# Learning to design a minibinder for a SnoaL-like protein

The target is a SnoaL-like domain-containing protein from Endozoicomonas.

Target sequence: MPLTNLDAFFLKYADYHKRADALGLMTQFTERAVFWEACGSDLQGKEEIHGWYRFMFSRWEIDNMEYDLAAEMVREDLVCCACYWNVRCSEKGSEQGMRNVIVRSSYALRTVDEGLKIWHLHSGV

Starting binder sequence: MNYTSEQLKYILYKMMVDKAQGLGKFTEEEKKETLKMIEENAKKDYPDDAALKRMIKSFRRMIQ

The two are predicted to dock like this:
Amino acid sequence: MPLTNLDAFFLKYADYHKRADALGLMTQFTERAVFWEACGSDLQGKEEIHGWYRFMFSRWEIDNMEYDLAAEMVREDLVCCACYWNVRCSEKGSEQGMRNVIVRSSYALRTVDEGLKIWHLHSGV
Amino acid sequence: MNYTSEQLKYILYKMMVDKAQGLGKFTEEEKKETLKMIEENAKKDYPDDAALKRMIKSFRRMIQ
Repeated sequence: MPLTNLDAFFLKYADYHKRADALGLMTQFTERAVFWEACGSDLQGKEEIHGWYRFMFSRWEIDNMEYDLAAEMVREDLVCCACYWNVRCSEKGSEQGMRNVIVRSSYALRTVDEGLKIWHLHSGV
Repeated sequence: MNYTSEQLKYILYKMMVDKAQGLGKFTEEEKKETLKMIEENAKKDYPDDAALKRMIKSFRRMIQ
């Protein structure tokens, strides 16, 4: 059964965001993943995704990320799912403090030898 | 002034966040002027930066 624990995957994913661990996040993407990022960036392949996360973590802090699974379909080594993410974050150097943003994300995950990896991610606010 | 590719991406992304989240920190005129400046610098100095080109295209669509 190729299905892995999707909750464990997303808990680790959220933890990497909270720890600003861009290299950790790269372990969760396939080499040629496409990430259409929530505020409009179009990131193709791990190198671009890594650069964007390093940039994002230099400017923003994520205090918390919690998700609700809205849909899931599993077919062999492919998991398609949709999540509502409640993201608590702030811009570094800003006096405005923490803000909550709802991000809707659609994932296509592949099961590989190491477990689940993101092949395609589309997010929106 | 000479911008690095990373600086252009940063300026552009701040505008994209402002538009996508409705923060209102920049006027629509400021966004259009900024896009024009970034397009000119990217074309001149970074014609082969595909990521920057995609960001420019995305932002142009957002502010149409």

Every structure and outcome here reflects how a prediction model sees the interface, and none is a laboratory measurement.

## Round 1

Q: What happens on changing the binder's tyrosine 10 to arginine, tyrosine 13 to arginine and methionine 55 to lysine?

A: The variant is less likely to bind, by the model, than the starting design, which remains the baseline. On the binder's first helix, Tyr10 originally rests on target Phe55 and Arg59, while Tyr13 hydrogen-bonds to target Glu37 amid Trp52, Phe55 and Trp60. Binder Met55 only grazes target Ser41. The variant cannot be placed reliably, so a mismatch between charged side chains and this aromatic patch is only an inference.

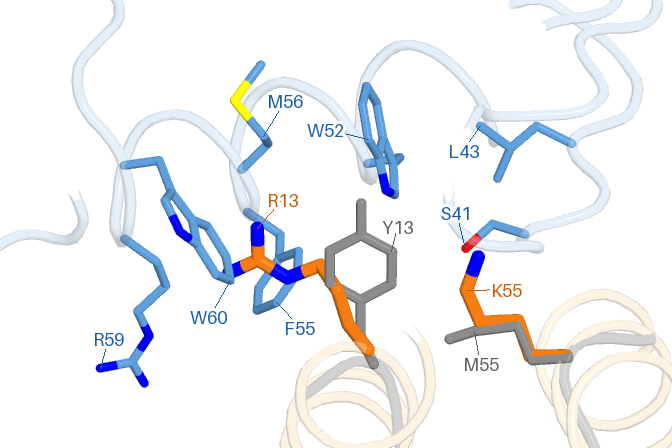
Tyrosine 13 to arginine and methionine 55 to lysine are laid onto the earlier pose, with old side chains gray, new ones orange, and target residues including Trp52, Phe55 and Trp60 blue. Throughout, dashed lines are the polar contacts of just the one model drawn; some don't hold up in repeat predictions, and the text doesn't count them.

## Round 2

Q: How does the binder fare with lysine 14 to methionine, valine 17 to leucine and arginine 54 to lysine?

A: It is inferior by the score. In the baseline, binder Lys14 brushes target Glu91, Val17 touches target Cys39, and Arg54 forms salt bridges with target Asp42 and Glu48. With no dependable pose for the variant, contacts cannot show which replacement is responsible.

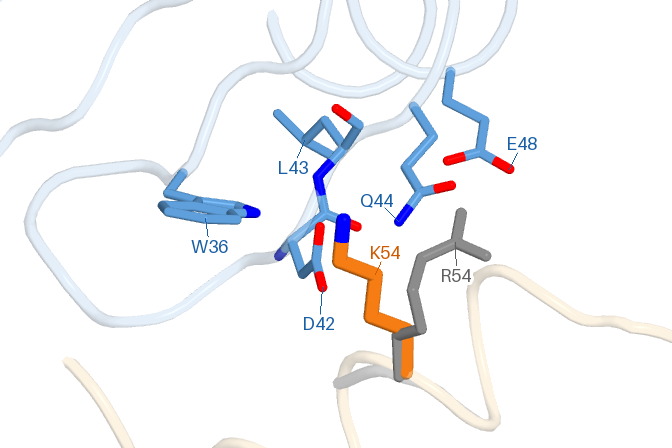
Arginine 54 to lysine is overlaid on the earlier pose beside target Asp42, Gln44 and Glu48.

## Round 3

Q: What about tyrosine 13 to methionine, methionine 16 to tryptophan and valine 17 to alanine, all in the binder's first helix?

A: The model rates binding less likely and settles on no clear arrangement. Binder position 13 loses its ring and hydroxyl, position 16 gains bulk where it met target Gly40, and position 17 shrinks beside target Cys39. Any of these could matter.

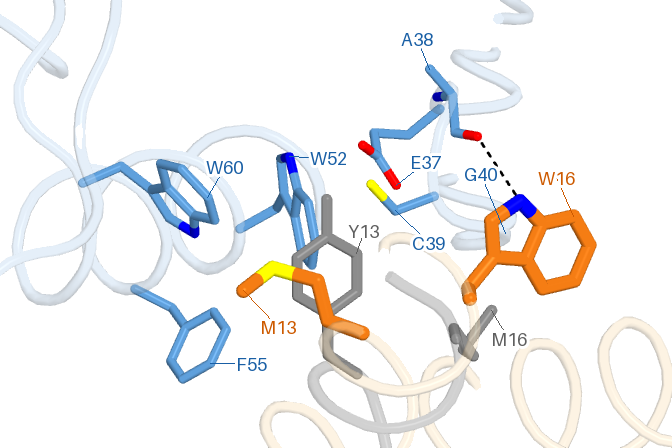
Tyrosine 13 to methionine and methionine 16 to tryptophan appear with target Glu37, Cys39, Gly40 and Trp52.

## Round 4

Q: What does arginine 54 to phenylalanine do alone, in the binder's third helix?

A: By the score, the result is inferior. Phenylalanine cannot reproduce arginine's salt bridges or its hydrogen bond to the backbone of target Asp42. The new pose is uncertain, but a bulky nonpolar ring plausibly suits this acidic spot poorly.

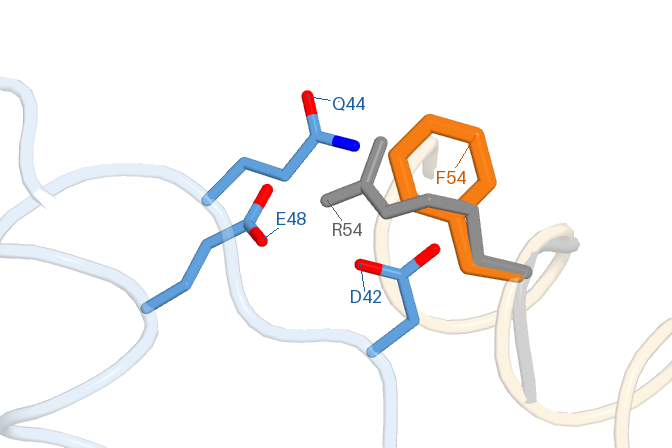
Arginine 54 to phenylalanine is superimposed on the earlier pose near target Asp42, Gln44 and Glu48.

## Round 5

Q: And the binder's methionine 16 to threonine?

A: Binding becomes less likely, by the model. Binder Met16 lies against target Gly40, where the lack of a side chain exposes the loop's backbone. Short, branched threonine may not reach it and is less suited to a helix, though no trustworthy pose confirms either idea.

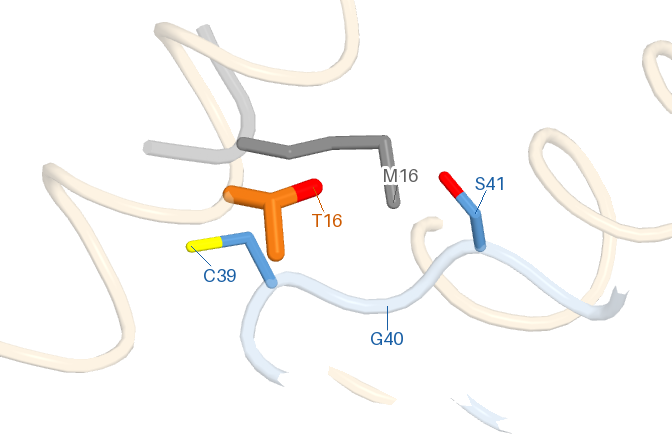
Methionine 16 to threonine is shown with target Cys39, Gly40 and Ser41.

## Round 6

Q: Where do alanine 20 to threonine, alanine 51 to serine and arginine 54 to proline leave the binder?

A: It is about level by the score, so the baseline stays. The pose shifts. Binder Thr20 hydrogen-bonds to the backbone of target Cys39, Ser51 meets target Gly51 and Trp52, and Pro54 sits against target Leu43 and Glu48. These gains may offset losing the salt bridges at binder position 54 and binder Tyr13's bond to target Glu37.

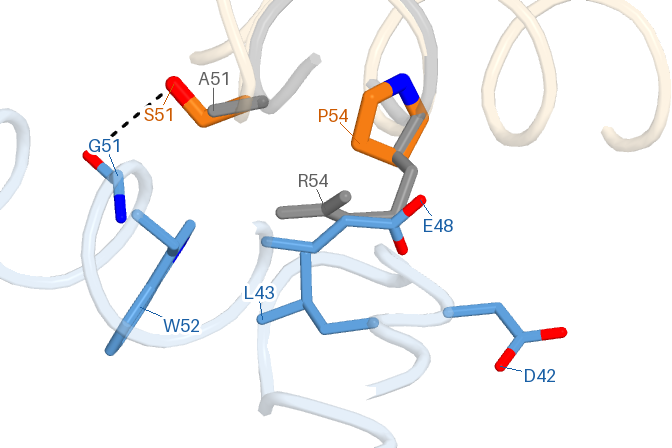
Arginine 54 to proline and alanine 51 to serine appear near target Leu43, Glu48 and Trp52, with the old binder laid onto the new pose.

## Round 7

Q: What follows from the binder's tyrosine 10 to glutamate, glutamine 21 to tyrosine and arginine 54 to alanine?

A: This design is far more likely to bind, by the model, and becomes the baseline. Binder Glu10 only skims target Phe55 and Arg59. Where binder Gln21 touched target Cys39, Tyr21 hydrogen-bonds to the backbone of target Ala38 and leans on Val125. Binder Ala54 trades salt bridges for simple contact with target Glu48. The binder also repositions, bringing its Lys9 onto target Phe55. This round alone cannot divide the credit.

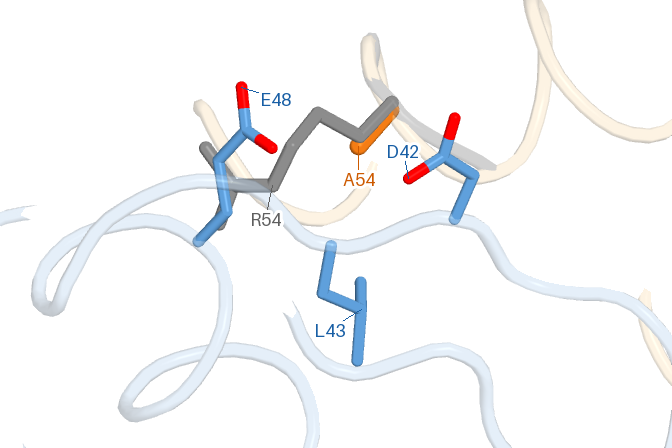
Arginine 54 to alanine is drawn beside target Asp42, Leu43 and Glu48, with the old binder aligned to the new pose.

## Round 8

Q: What if one binder replacement is reversed, alanine 54 to arginine?

A: The reversal is far inferior by the score. Binder Arg54 regains its hydrogen bond to target Asp42 and its salt bridge with Glu48, but the pose moves: binder Lys9 leaves target Phe55, and binder Lys14 approaches the like-charged target Arg59. Alanine therefore matters in this baseline, probably because its small size permits a better overall fit.

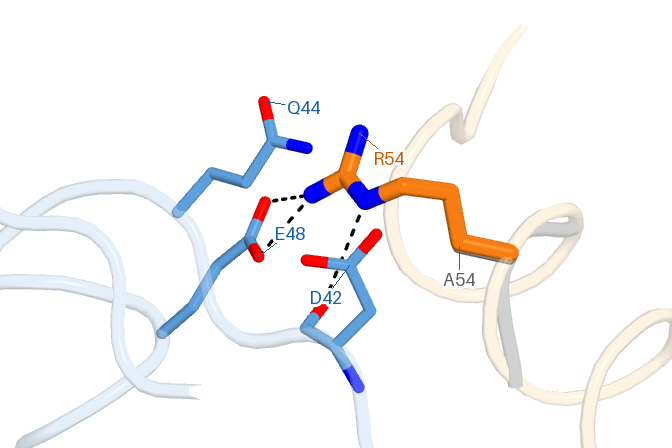
Alanine 54 to arginine is seen with target Asp42, Gln44 and Glu48, the old binder overlaid on the new pose.

## Round 9

Q: How do tyrosine 21 to glutamine, lysine 25 to asparagine, asparagine 41 to glutamine and tyrosine 46 to phenylalanine affect the binder?

A: By the model, it is about as likely to bind, and the baseline is kept. Binder Gln21 loses the hydrogen bond to target Ala38 and scarcely reaches Val125. The other three positions make no lasting target contact before or after. Binder Tyr21 thus seems dispensable here.

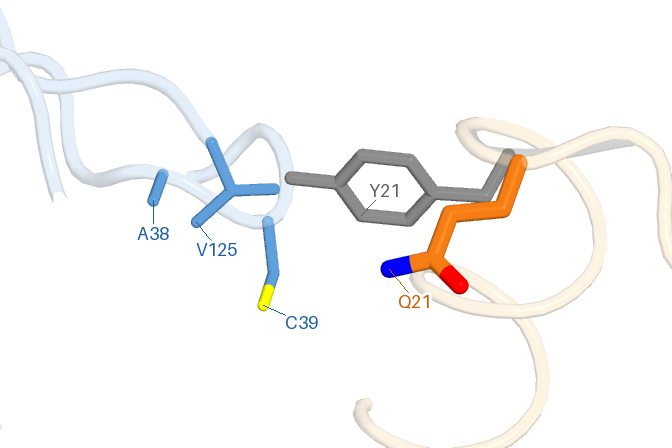
Tyrosine 21 to glutamine is pictured with target Ala38, Cys39 and Val125.

## Round 10

Q: What comes of lysine 9 to tyrosine in the binder's first helix?

A: The model finds binding far less likely. Binder Lys9 lies against target Phe55, and the tyrosine variant has no reliable placement. Perhaps a flexible chain fits where a rigid ring cannot, even beside an aromatic partner.

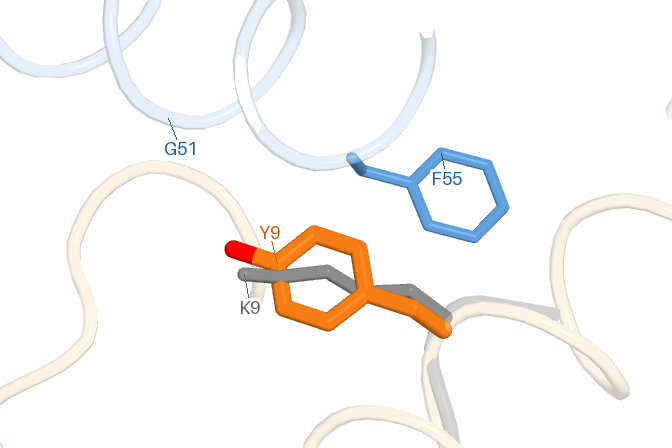
Lysine 9 to tyrosine is displayed near target Gly51 and Phe55.

## Round 11

Q: What results from the binder's glutamine 7 to glutamate, tyrosine 13 to phenylalanine and alanine 54 to arginine?

A: The combination is far inferior by the score. Binder position 7 stays off the target. Binder Phe13 contacts target Trp52 and Phe55 but lacks the hydroxyl that bonded to Glu37. Binder Arg54 again engages target Asp42 and Glu48 in a shifted pose. Since that arginine is costly alone, the hydroxyl's value remains unclear.

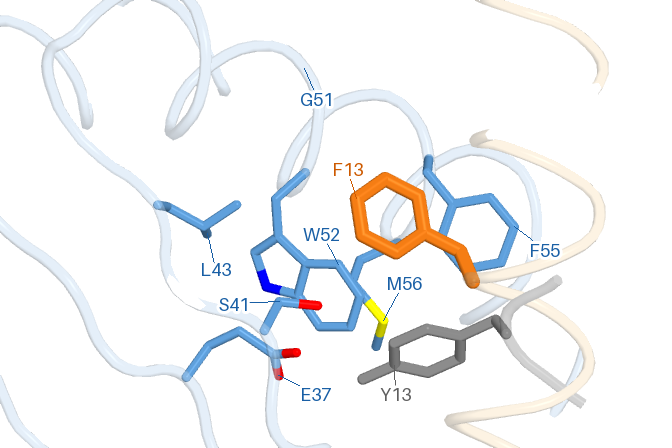
Tyrosine 13 to phenylalanine appears among target Glu37, Trp52, Phe55 and Met56.

## Round 12

Q: How does alanine 51 to methionine play out in the binder's third helix?

A: It leaves the design far less likely to bind, by the model. Binder Ala51 sits on target Gly51, and methionine additionally reaches target Leu43 and Trp52. However, binder Met55 loses contact with target Trp52 and Phe55, suggesting that the larger residue crowds out its neighbor one helical turn away.

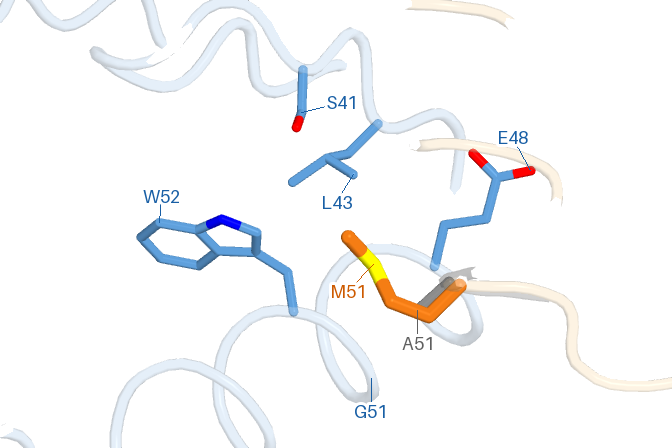
Alanine 51 to methionine is shown beside target Leu43, Gly51 and Trp52.

## Round 13

Q: What does the binder's tyrosine 13 to arginine do by itself?

A: By the score, this variant is far inferior. Binder Arg13 still touches target Cys39 and Phe55, but loses the contact with Met56 and the hydrogen bond to Glu37, despite its complementary charge. Binder Met55 also parts from target Trp52 and Phe55. The site appears to prefer a ring with a polar tip.

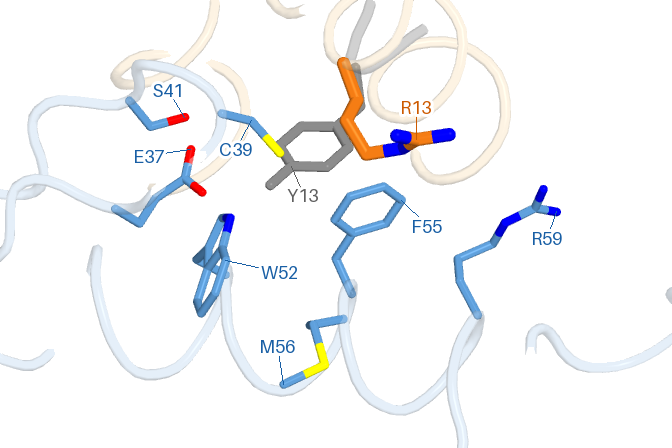
Tyrosine 13 to arginine is drawn with target Glu37, Cys39, Phe55 and Met56.

## Round 14

Q: What about the binder's glutamate 6 to aspartate, glutamate 10 to histidine, valine 17 to leucine and arginine 61 to isoleucine?

A: The design is superior by the score, and all four replacements enter the baseline. Both glutamates made only glancing contact. Now binder Asp6 hydrogen-bonds to target Ser58, and His10 rests on target Phe55 and Arg59, hydrogen-bonding to the latter. Binder Leu17 stays on target Cys39, while Ile61 gives up a salt bridge with target Asp42. The new hydrogen bonds may explain the gain, but no replacement is tested alone.

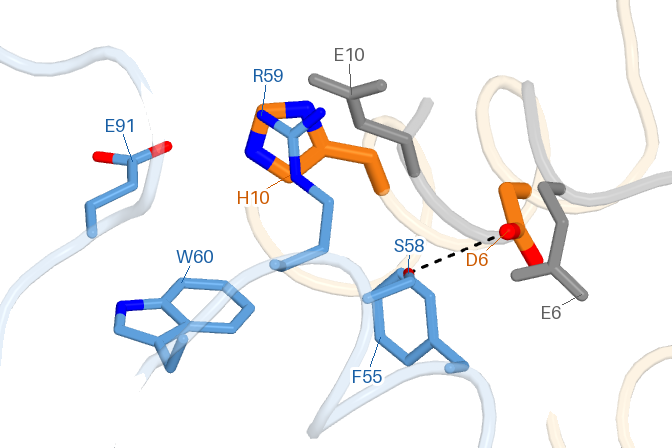
Glutamate 10 to histidine and glutamate 6 to aspartate appear with target Phe55, Ser58 and Arg59.

## Round 15

Q: What is the effect of the binder's leucine 17 to histidine?

A: Binding is more likely, by the model, and this becomes the baseline. Both side chains contact target Cys39. One turn away, binder Tyr13 recovers its hydrogen bond to target Glu37 and settles against Glu37 and Trp52, so the benefit may be indirect.

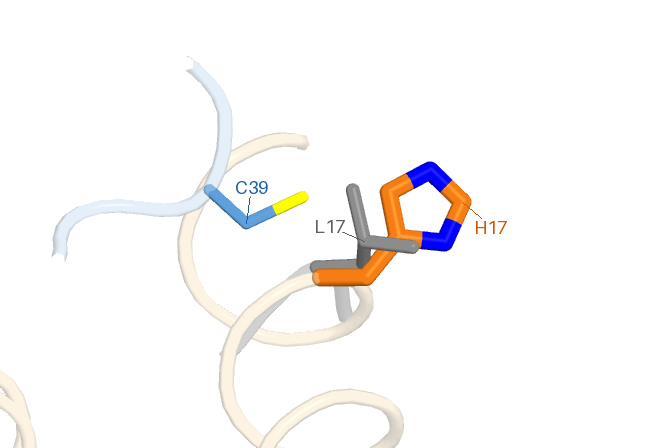
Leucine 17 to histidine is seen next to target Cys39.

## Round 16

Q: How does the binder respond to alanine 20 to isoleucine?

A: It is inferior by the score, so alanine stays. Either residue touches target Cys39, but with isoleucine, binder Tyr13 loses its hold on target Glu37 and binder Tyr21 no longer rests on target Ala38. The added bulk probably nudges the helix away from this loop.

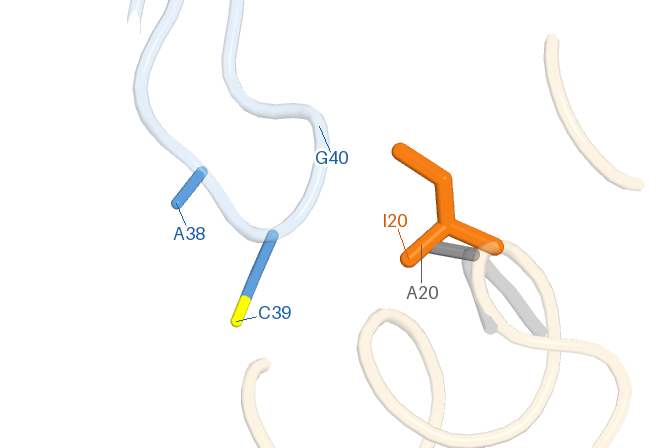
Alanine 20 to isoleucine is pictured beside target Ala38, Cys39 and Gly40.

## What this target wants

The best design is the round 15 baseline, which carries the replacements from rounds 7, 14 and 15. It is far superior to the start by the score, and its interface is confidently predicted.

Final binder sequence: MNYTSDQLKHILYKMMHDKAYGLGKFTEEEKKETLKMIEENAKKDYPDDAALKAMIKSFRIMIQ

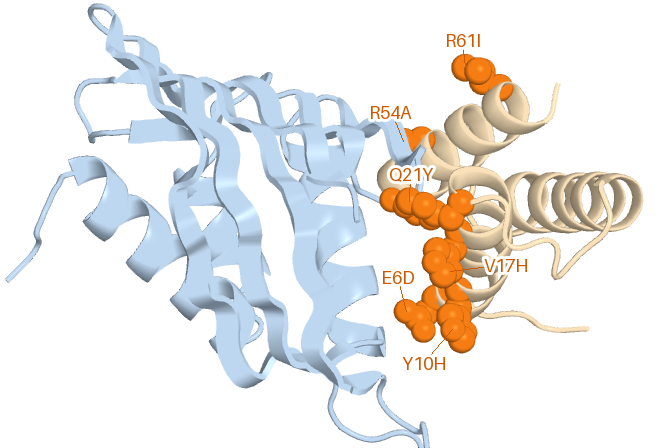
The whole final complex shows the target in pale blue and the binder in pale orange, with side chains that differ from the start as orange spheres.

The predictions favor a first helix built around binder Tyr13, its ring among target Trp52, Phe55 and Trp60 and its hydroxyl toward Glu37. Binder Met16, His17 and a small Ala20 line the target's Cys39 loop. A flexible binder Lys9 covers target Phe55, while polar Asp6 and His10, favored as part of a group, hydrogen-bond to target Ser58 and Arg59.

On the binder's third helix, the predictions favor alanine at positions 51 and 54, with Met55 reaching target Trp52 and Phe55. They disfavor the bulkier Ile20, Met51 and Arg54 in the binder, along with Tyr9, Arg13 and Thr16. An added contact, even a salt bridge, is best judged by what it does to the rest of the modelled interface.